The target was an OmpR-family DNA-binding response regulator from Heyndrickxia coagulans, with a receiver domain and a winged-helix domain. The site lay on the receiver domain, where a strand and its neighbouring helices formed a largely nonpolar surface edged with charges.

Target sequence: MCKPQISFITGMLLEQHLPKLDGNSLCHEIRTKWKSDMPIIFISAISEKKEIIEGLRLGADDFVTKPFDPEELMARIRTVIRRAGEHCLKISYFGLTLKQRKREVWLEGKKLQLTKTEYRLLYFLMKNPNQVLTRQQLIERLYPLNEKHVYDRTIDVHIKKLREKIEKRPSSPTRIITVRGLGYMFQVDEDF

The starting design was a 63-residue minibinder that met this surface mainly through its second and third helices.

Starting sequence: DFQRQLAKMRKYKGNAEQFHRARINILLMADKTEKKDPEEAERQRQELLEALRQLVKEHMEAQ

Structure prediction before any mutation:
């Protein structure tokens, strides 16, 4: 079950054998100390049957040997996350968490009340972090049936209302940034 | 460059796709480093694993 205040780390890629802290030790800690069933995938240069069986016994969900194809590995991660993470369809940045399945938004552990439109706007912005979305792009995503009475300023009103709910200082926003002349952006990183 | 990717990973901890892409990039960088400097590659892999352990710890303690 996804916890409301958590930006969730789903799908652990762990290097299995390292001289100090290794993936086996971390997997053991996650399963026994923290008693967590979070998905774990081992990555190892060692492909011996014994090492694979050991990793799976410790509670890993999958095992990948090097060299690996990055896109194949991403596909395996998505599969593991999908199986475990129907409860964990969420996006989280800096204490702001959007839970897609329940359509809930949480800010620093406190549930926010958003309208359907505000939720969808925030969703599109957070799904495209650091990407400028034009007003037209946002209108098309919110009102896909070409509703005739949707004005450009409708987006600006919704952005203002959203900022009032999620920004520490709505007049000096740090999460939803206006990119003058272009649109709006959900900022995750100022530079890197 | 390695430190930049670690920071990116931490920043994206709420977005599984971007988080794991950053992690894969870090693993590939460590593999590339190993060809020239195996000792540095090991330090890179250890640093990644420690960062992951810290993220897990923070996640579990927030419960």
């Amino acid at each position: 079950m996804c916890k409301p205040q958590i930006s969730f780390i789903t799908g652990m890629l762990l290097e299995q054998h390292l001289p100090k802290l290794d993936g086996n030790s971390l997997c053991h800690e996650i399963r026994t100390k923290w008693k967590s069933d979070m998905p774990i995938i081992f990555i190892s240069a060692i492909s011996e049957k014994k090492e694979i069986i050991e990793g799976l016994r410790l509670g890993a969900d999958d095992f990948v040997t090097k060299p690996f194809d990055p896109e194949e590995l991403m596909a395996r991660i998505r599969t593991v996350i999908r199986r475990a993470g129907e409860h964990c369809l969420k996006i989280s940045y800096f204490g702001l968490t959007l839970k897609q399945r329940k359509r809930e938004v949480w800010l620093e552990g406190k549930k926010l009340q958003l309208t359907k439109t505000e939720y969808r706007l925030l969703y599109f912005l957070m799904k495209n972090p650091n990407q400028v979305l034009t007003r037209q792009q946002l209108i098309e995503r919110l009102y896909p049936l070409n509703e005739k009475h949707v004005y450009d300023r409708t987006i600006d009103v919704h952005i203002k209302k959203l900022r009032e709910k999620i920004e520490k200082r709505p007049s000096s926003p740090t999460r939803i940034i206006t990119v003058r002349g272009l649109g709006y952006m959900f900022q995750v990183d100022e530079d890197f | 460059d390695f430190q930049r990717q670690l920071a990116k990973m931490r920043k994206y901890k709420g977005n599984a796709e971007q988080f794991h892409r950053a992690r894969i990039n870090i693993l590939l960088m460590a593999d590339k480093t190993e060809k020239k400097d195996p000792e540095e590659a090991e330090r890179q892999r250890q640093e990644l694993l420690e960062a992951l352990r810290q993220l897990v710890k923070e996640h579990m303690e927030a419960q």

All structures and binding effects described here were computed, and none was measured.

## Mutant 1: L52Q

L52Q, in helix 3, was a probable improvement in predicted binding. Leucine had rested against target M12. Glutamine kept that contact and added a hydrogen bond to the backbone of target L13, suggesting that the strand offered a polar partner that leucine could not use. This mutant became the running best.

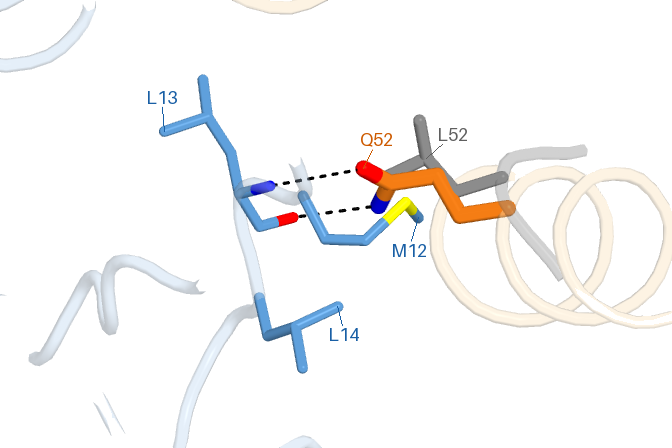
L52Q beside target M12, L13 and L14, with the old side chain gray, the new one orange and target residues blue. These views use one predicted model apiece and draw its polar contacts as dashes; some don't hold up in repeat predictions, and the text doesn't count them.

## Mutant 2: L49I

In the L49I variant, predicted recognition of the target was intact. The helix 3 leucine had touched target L14, L18, L21, D22, G23 and L26, and isoleucine reached all but G23. This leucine-rich patch seemed to accept either isomer, and the running best stood.

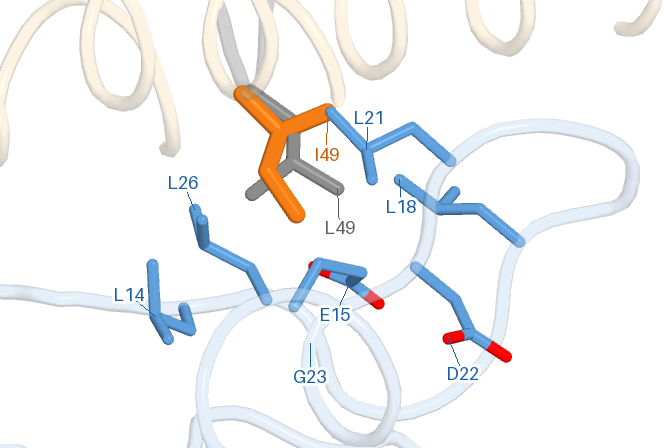
L49I among target L14, L18, L21, D22, G23 and L26.

## Mutant 3: I24R

I24R, in helix 2, was expected to weaken the complex. Arginine met the same target residues as isoleucine, P70, L73 and M74, but probably paid a price for bringing a charge into nonpolar surroundings. The nearby salt bridge from binder R21 to target E71 also disappeared. The substitution was dropped.

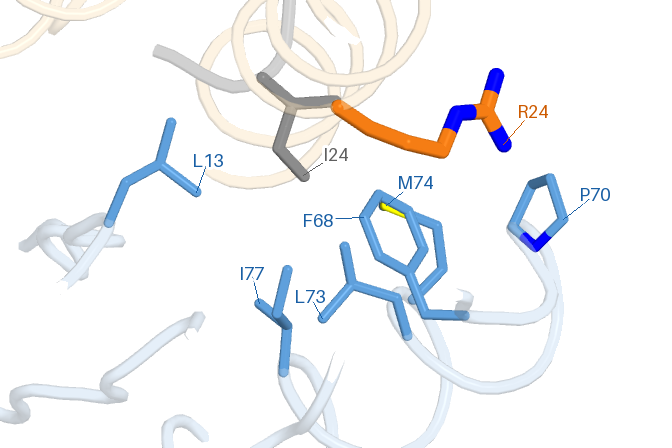
I24R facing target P70, L73 and M74.

## Mutant 4: I24V

The I24V variant's predicted affinity probably stayed level with the running best. Valine, one carbon smaller but still branched and hydrophobic, preserved the contacts with target P70, L73 and M74. Nonpolar character apparently mattered more here than exact size. Isoleucine was retained.

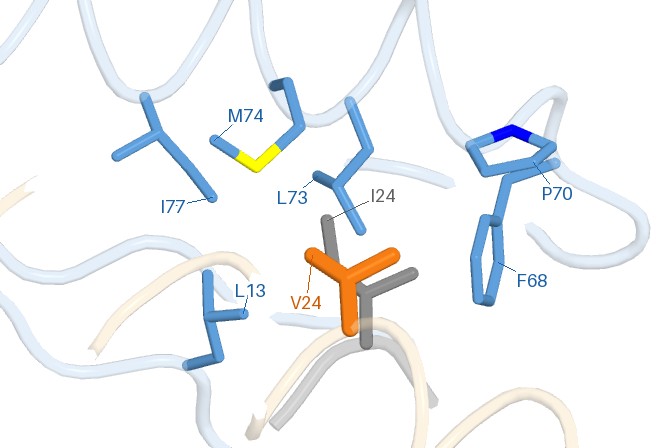
I24V facing target P70, L73 and M74.

## Mutant 5: Q18R

Put simply, Q18R left the binder predicted to stick about as before. The helix 2 glutamine had touched target P129, outside the main site, whereas arginine found no lasting partner. That peripheral contact seemed to contribute little, and the substitution was not kept.

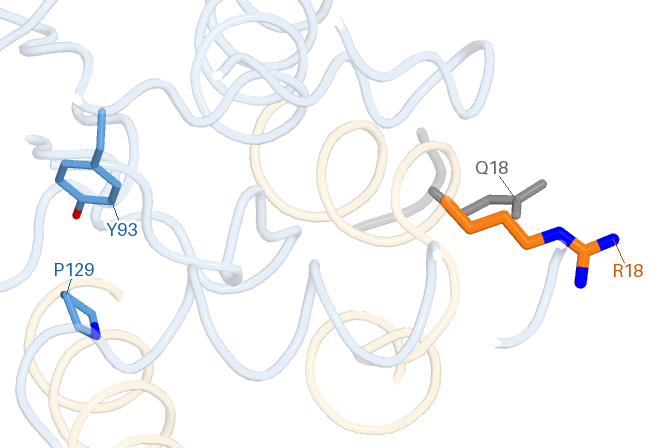
Q18R with target Y93 and P129.

## Mutant 6: A16D

A16D, in helix 2, brought a probable improvement in modelled binding. Alanine had lain against target T10, while aspartate made no persistent contact. Binder N15 gained a contact with target I81, but binder H20 lost its hydrogen bond to target T10. These shifts did not readily explain the gain. A16D joined L52Q in the running best.

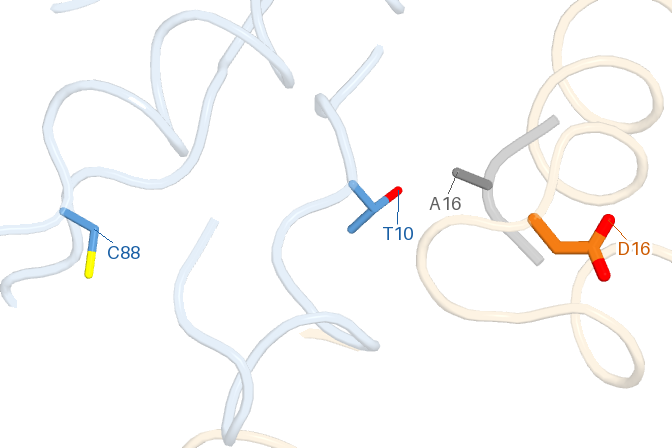
A16D with target T10 and C88.

## Mutant 7: D31E

In the D31E variant, computed recognition was essentially unchanged. Both acids formed a salt bridge from helix 2 to target K66, and the longer glutamate also leaned against that lysine. The charge pairing seemed to tolerate either length, and aspartate stayed.

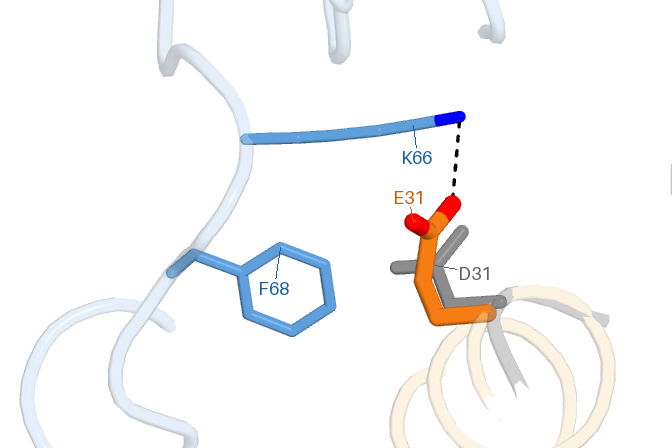
D31E near target K66 and F68.

## Mutant 8: R53N

R53N, in helix 3, was expected to weaken the complex greatly. Arginine had lain along target L21 and L26 and formed a salt bridge with target E29. The short, neutral asparagine only grazed target M12 and L26, and binder Q46 lost its hydrogen bond to the backbone of target L21. Losing both reach and charge probably accounted for the large penalty. The mutant was discarded.

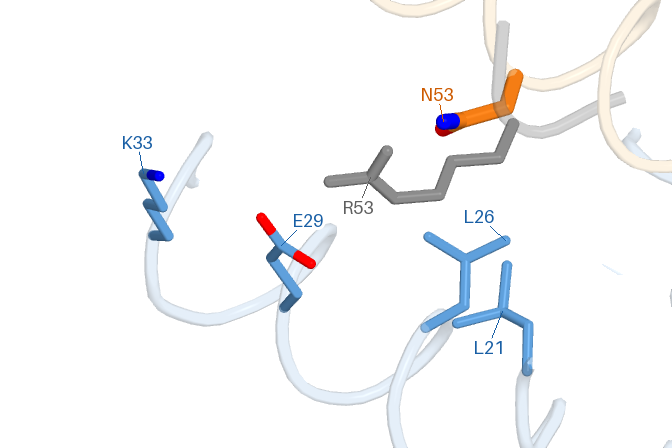
R53N with target L21, L26, E29 and K33.

## Mutant 9: V56E

The V56E variant's computed affinity probably sank below the running best. Valine, in helix 3, had nestled among target M12, I30, W34 and M38, of which glutamate touched only M38. A carboxylate is costly to remove from water and was presumably ill suited to this hydrophobic cluster. Valine was kept.

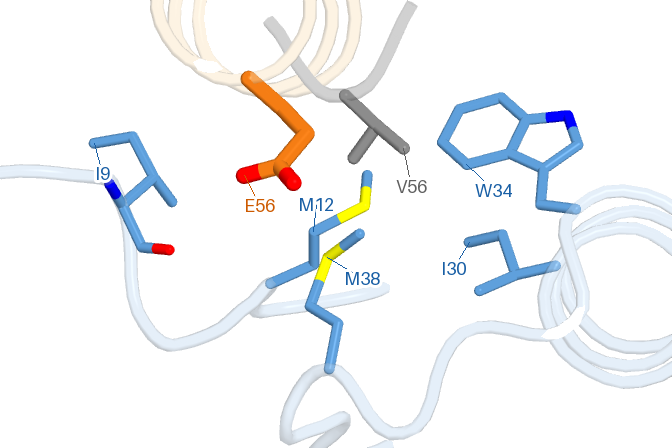
V56E among target M12, I30, W34 and M38.

## Mutant 10: M60Q

Put simply, M60Q made the modelled binder stick less tightly. Both side chains met target W34 from the end of helix 3, so the partner alone did not explain the decline. Methionine's polarizable thioether may have suited the indole ring better than a polar amide did. The running best stood.

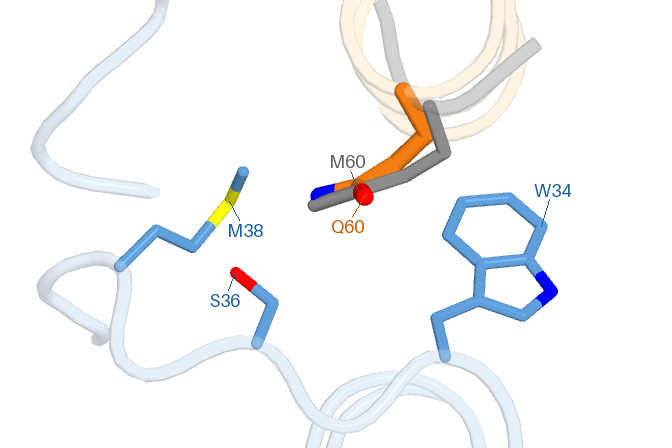
M60Q beside target W34, S36 and M38.

## Mutant 11: L27I

L27I, in helix 2, was a probable wash for predicted binding. Isoleucine, like leucine, lay against target L13 and F68, apparently supplying a comparable nonpolar surface. Binder L28 lost contact with target P70 at no evident cost. The substitution was not carried forward.

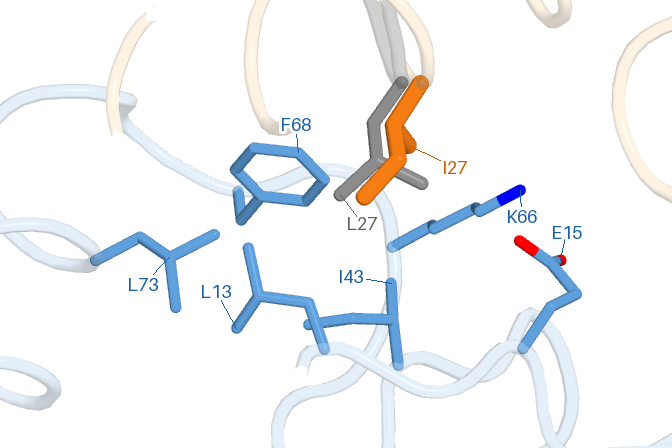
L27I with target L13, F68 and neighbouring residues.

## Mutant 12: E17L

In the E17L variant, predicted recognition was poorer. The helix 2 glutamate had touched target M74 and formed a salt bridge with target R78. Leucine preserved only the methionine contact, which pointed to the missing charge pair as the likely cause. Glutamate remained.

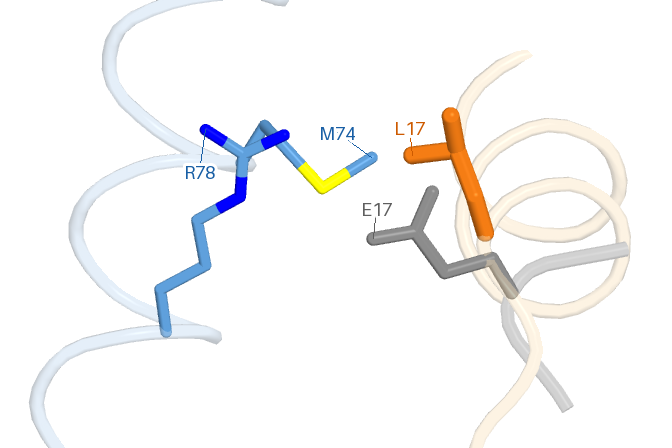
E17L beside target M74 and R78.

## Mutant 13: R23Q

R23Q, in helix 2, was expected to strengthen the complex. Arginine had hydrogen-bonded to the target backbone at T10 and G11. Glutamine bonded at G11 and L13 instead, while still resting against L13. Binder H20 also gained a bond to the backbone of target G11, and binder F19 reached target M12. The shorter amide, able both to donate and to accept hydrogen bonds, may have seated the helix better along this stretch. R23Q entered the running best alongside L52Q and A16D.

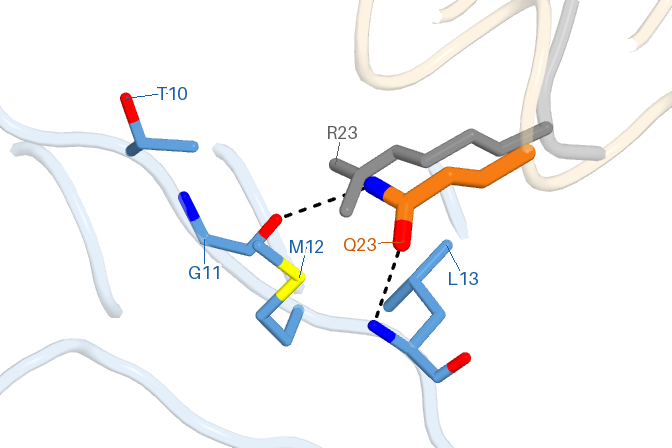
R23Q along target T10, G11, M12 and L13.

## Mutant 14: L49I

The L49I variant's predicted affinity, now with A16D and R23Q present, probably stayed level with the running best. Isoleucine gave up leucine's contacts with target L14 and G23 but held target L18, L21, D22 and L26. That coverage apparently sufficed, though it offered no advantage, and leucine stayed.

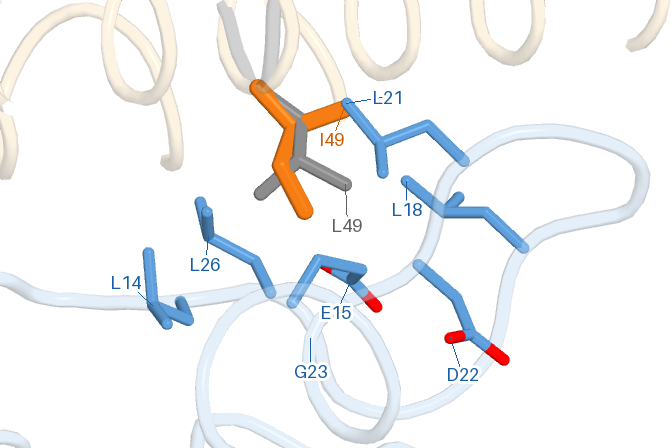
L49I among target L14, L18, L21, D22, G23 and L26.

## Mutant 15: D16Y

Put simply, D16Y left the modelled binder sticking much as before. Aspartate by then touched target F8, whereas tyrosine lay against target R78 and I81. Binder K13 and F19 gained contacts with target I9, but binder H20 and Q23 lost their hydrogen bonds to the backbone of target G11. Gains and losses may have cancelled, and aspartate was retained.

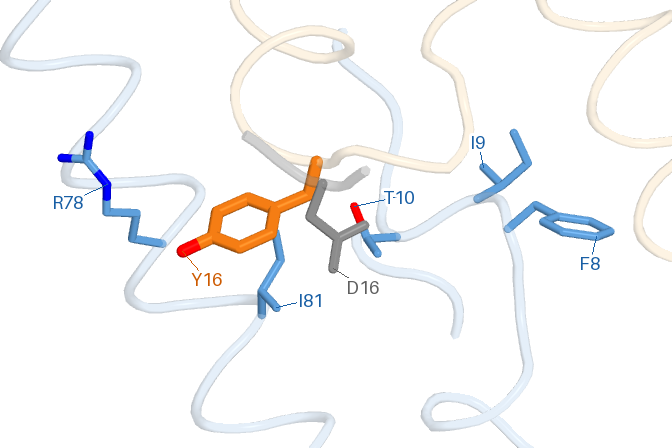
D16Y with target F8, I9, T10, R78 and I81.

## Mutant 16: E17D

E17D was a probable wash in computed binding. Aspartate maintained glutamate's salt bridge with target R78 and touched target M74, which glutamate no longer did in the running best. Taken with E17L, this suggested that negative charge mattered more here than length. The running best was unchanged.

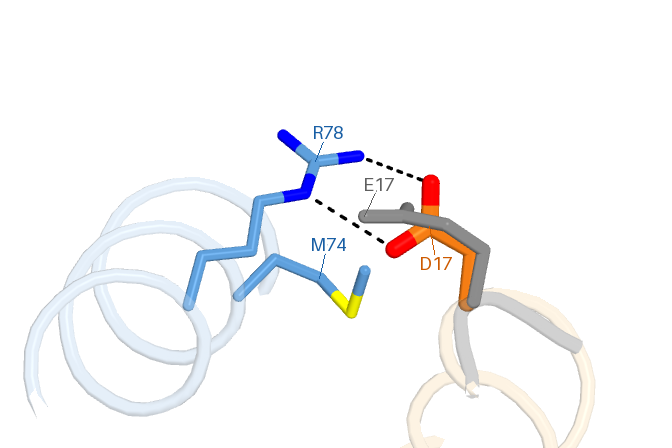
E17D beside target M74 and R78.

## Mutant 17: E42Q

In the E42Q variant, predicted recognition was intact. Glutamate and glutamine both sat against target P19 from helix 3. The acid had formed no salt bridge with the target, so a neutral side chain of similar shape presumably served equally well. The substitution was not adopted.

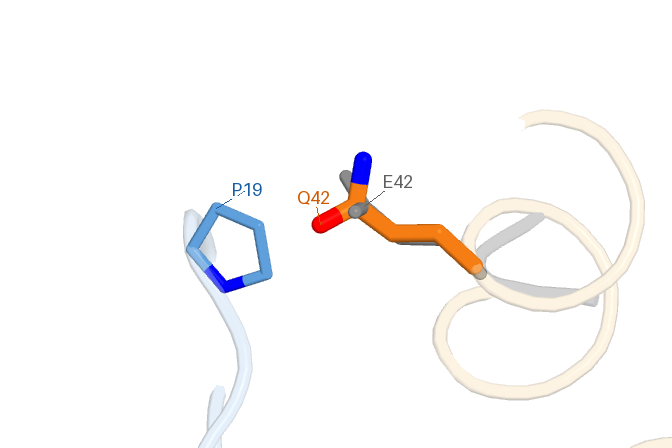
E42Q beside target P19.

## The resulting design

The best design overall carried L52Q, A16D and R23Q. It was predicted to bind far better than the starting design, and its interface was modelled with confidence.

Final sequence: DFQRQLAKMRKYKGNDEQFHRAQINILLMADKTEKKDPEEAERQRQELLEAQRQLVKEHMEAQ

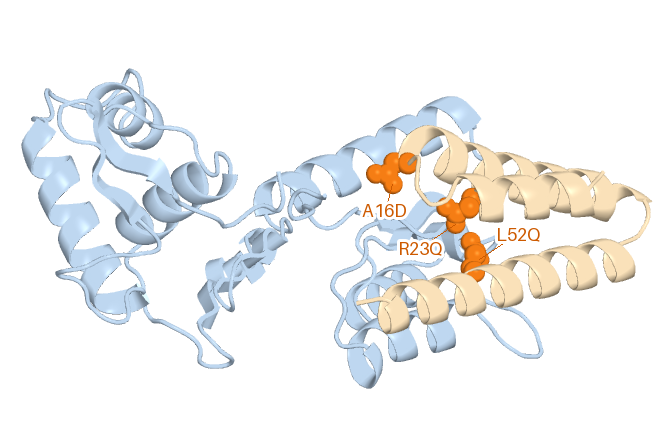
The whole final complex, with the target pale blue, the binder pale orange and the side chains changed by A16D, R23Q and L52Q as orange spheres.

The predictions favored a binder that combined backbone hydrogen bonds, nonpolar packing and flanking charge pairs. Glutamines at binder positions 23 and 52 engaged the target backbone around G11 and L13 from both helices. Aliphatic side chains at binder positions 24, 27, 49 and 56 covered the hydrophobic surface, with conservative exchanges tolerated at the first three, and methionine at position 60 was preferred to glutamine against target W34. At the edges, the models favored binder R53 opposite target E29 and an acid at binder position 17 opposite target R78, while either acid at position 31 served target K66. Aspartate at binder position 16 outdid alanine for unclear reasons and was matched by tyrosine, and positions 18 and 42 accepted the substitutions tried.

The predictions disfavored putting charge into the nonpolar contacts at binder positions 24 and 56, making position 60 polar, or giving up the salt bridges at positions 17 and 53. The costliest change was to replace the long arginine at position 53 with a short, neutral side chain.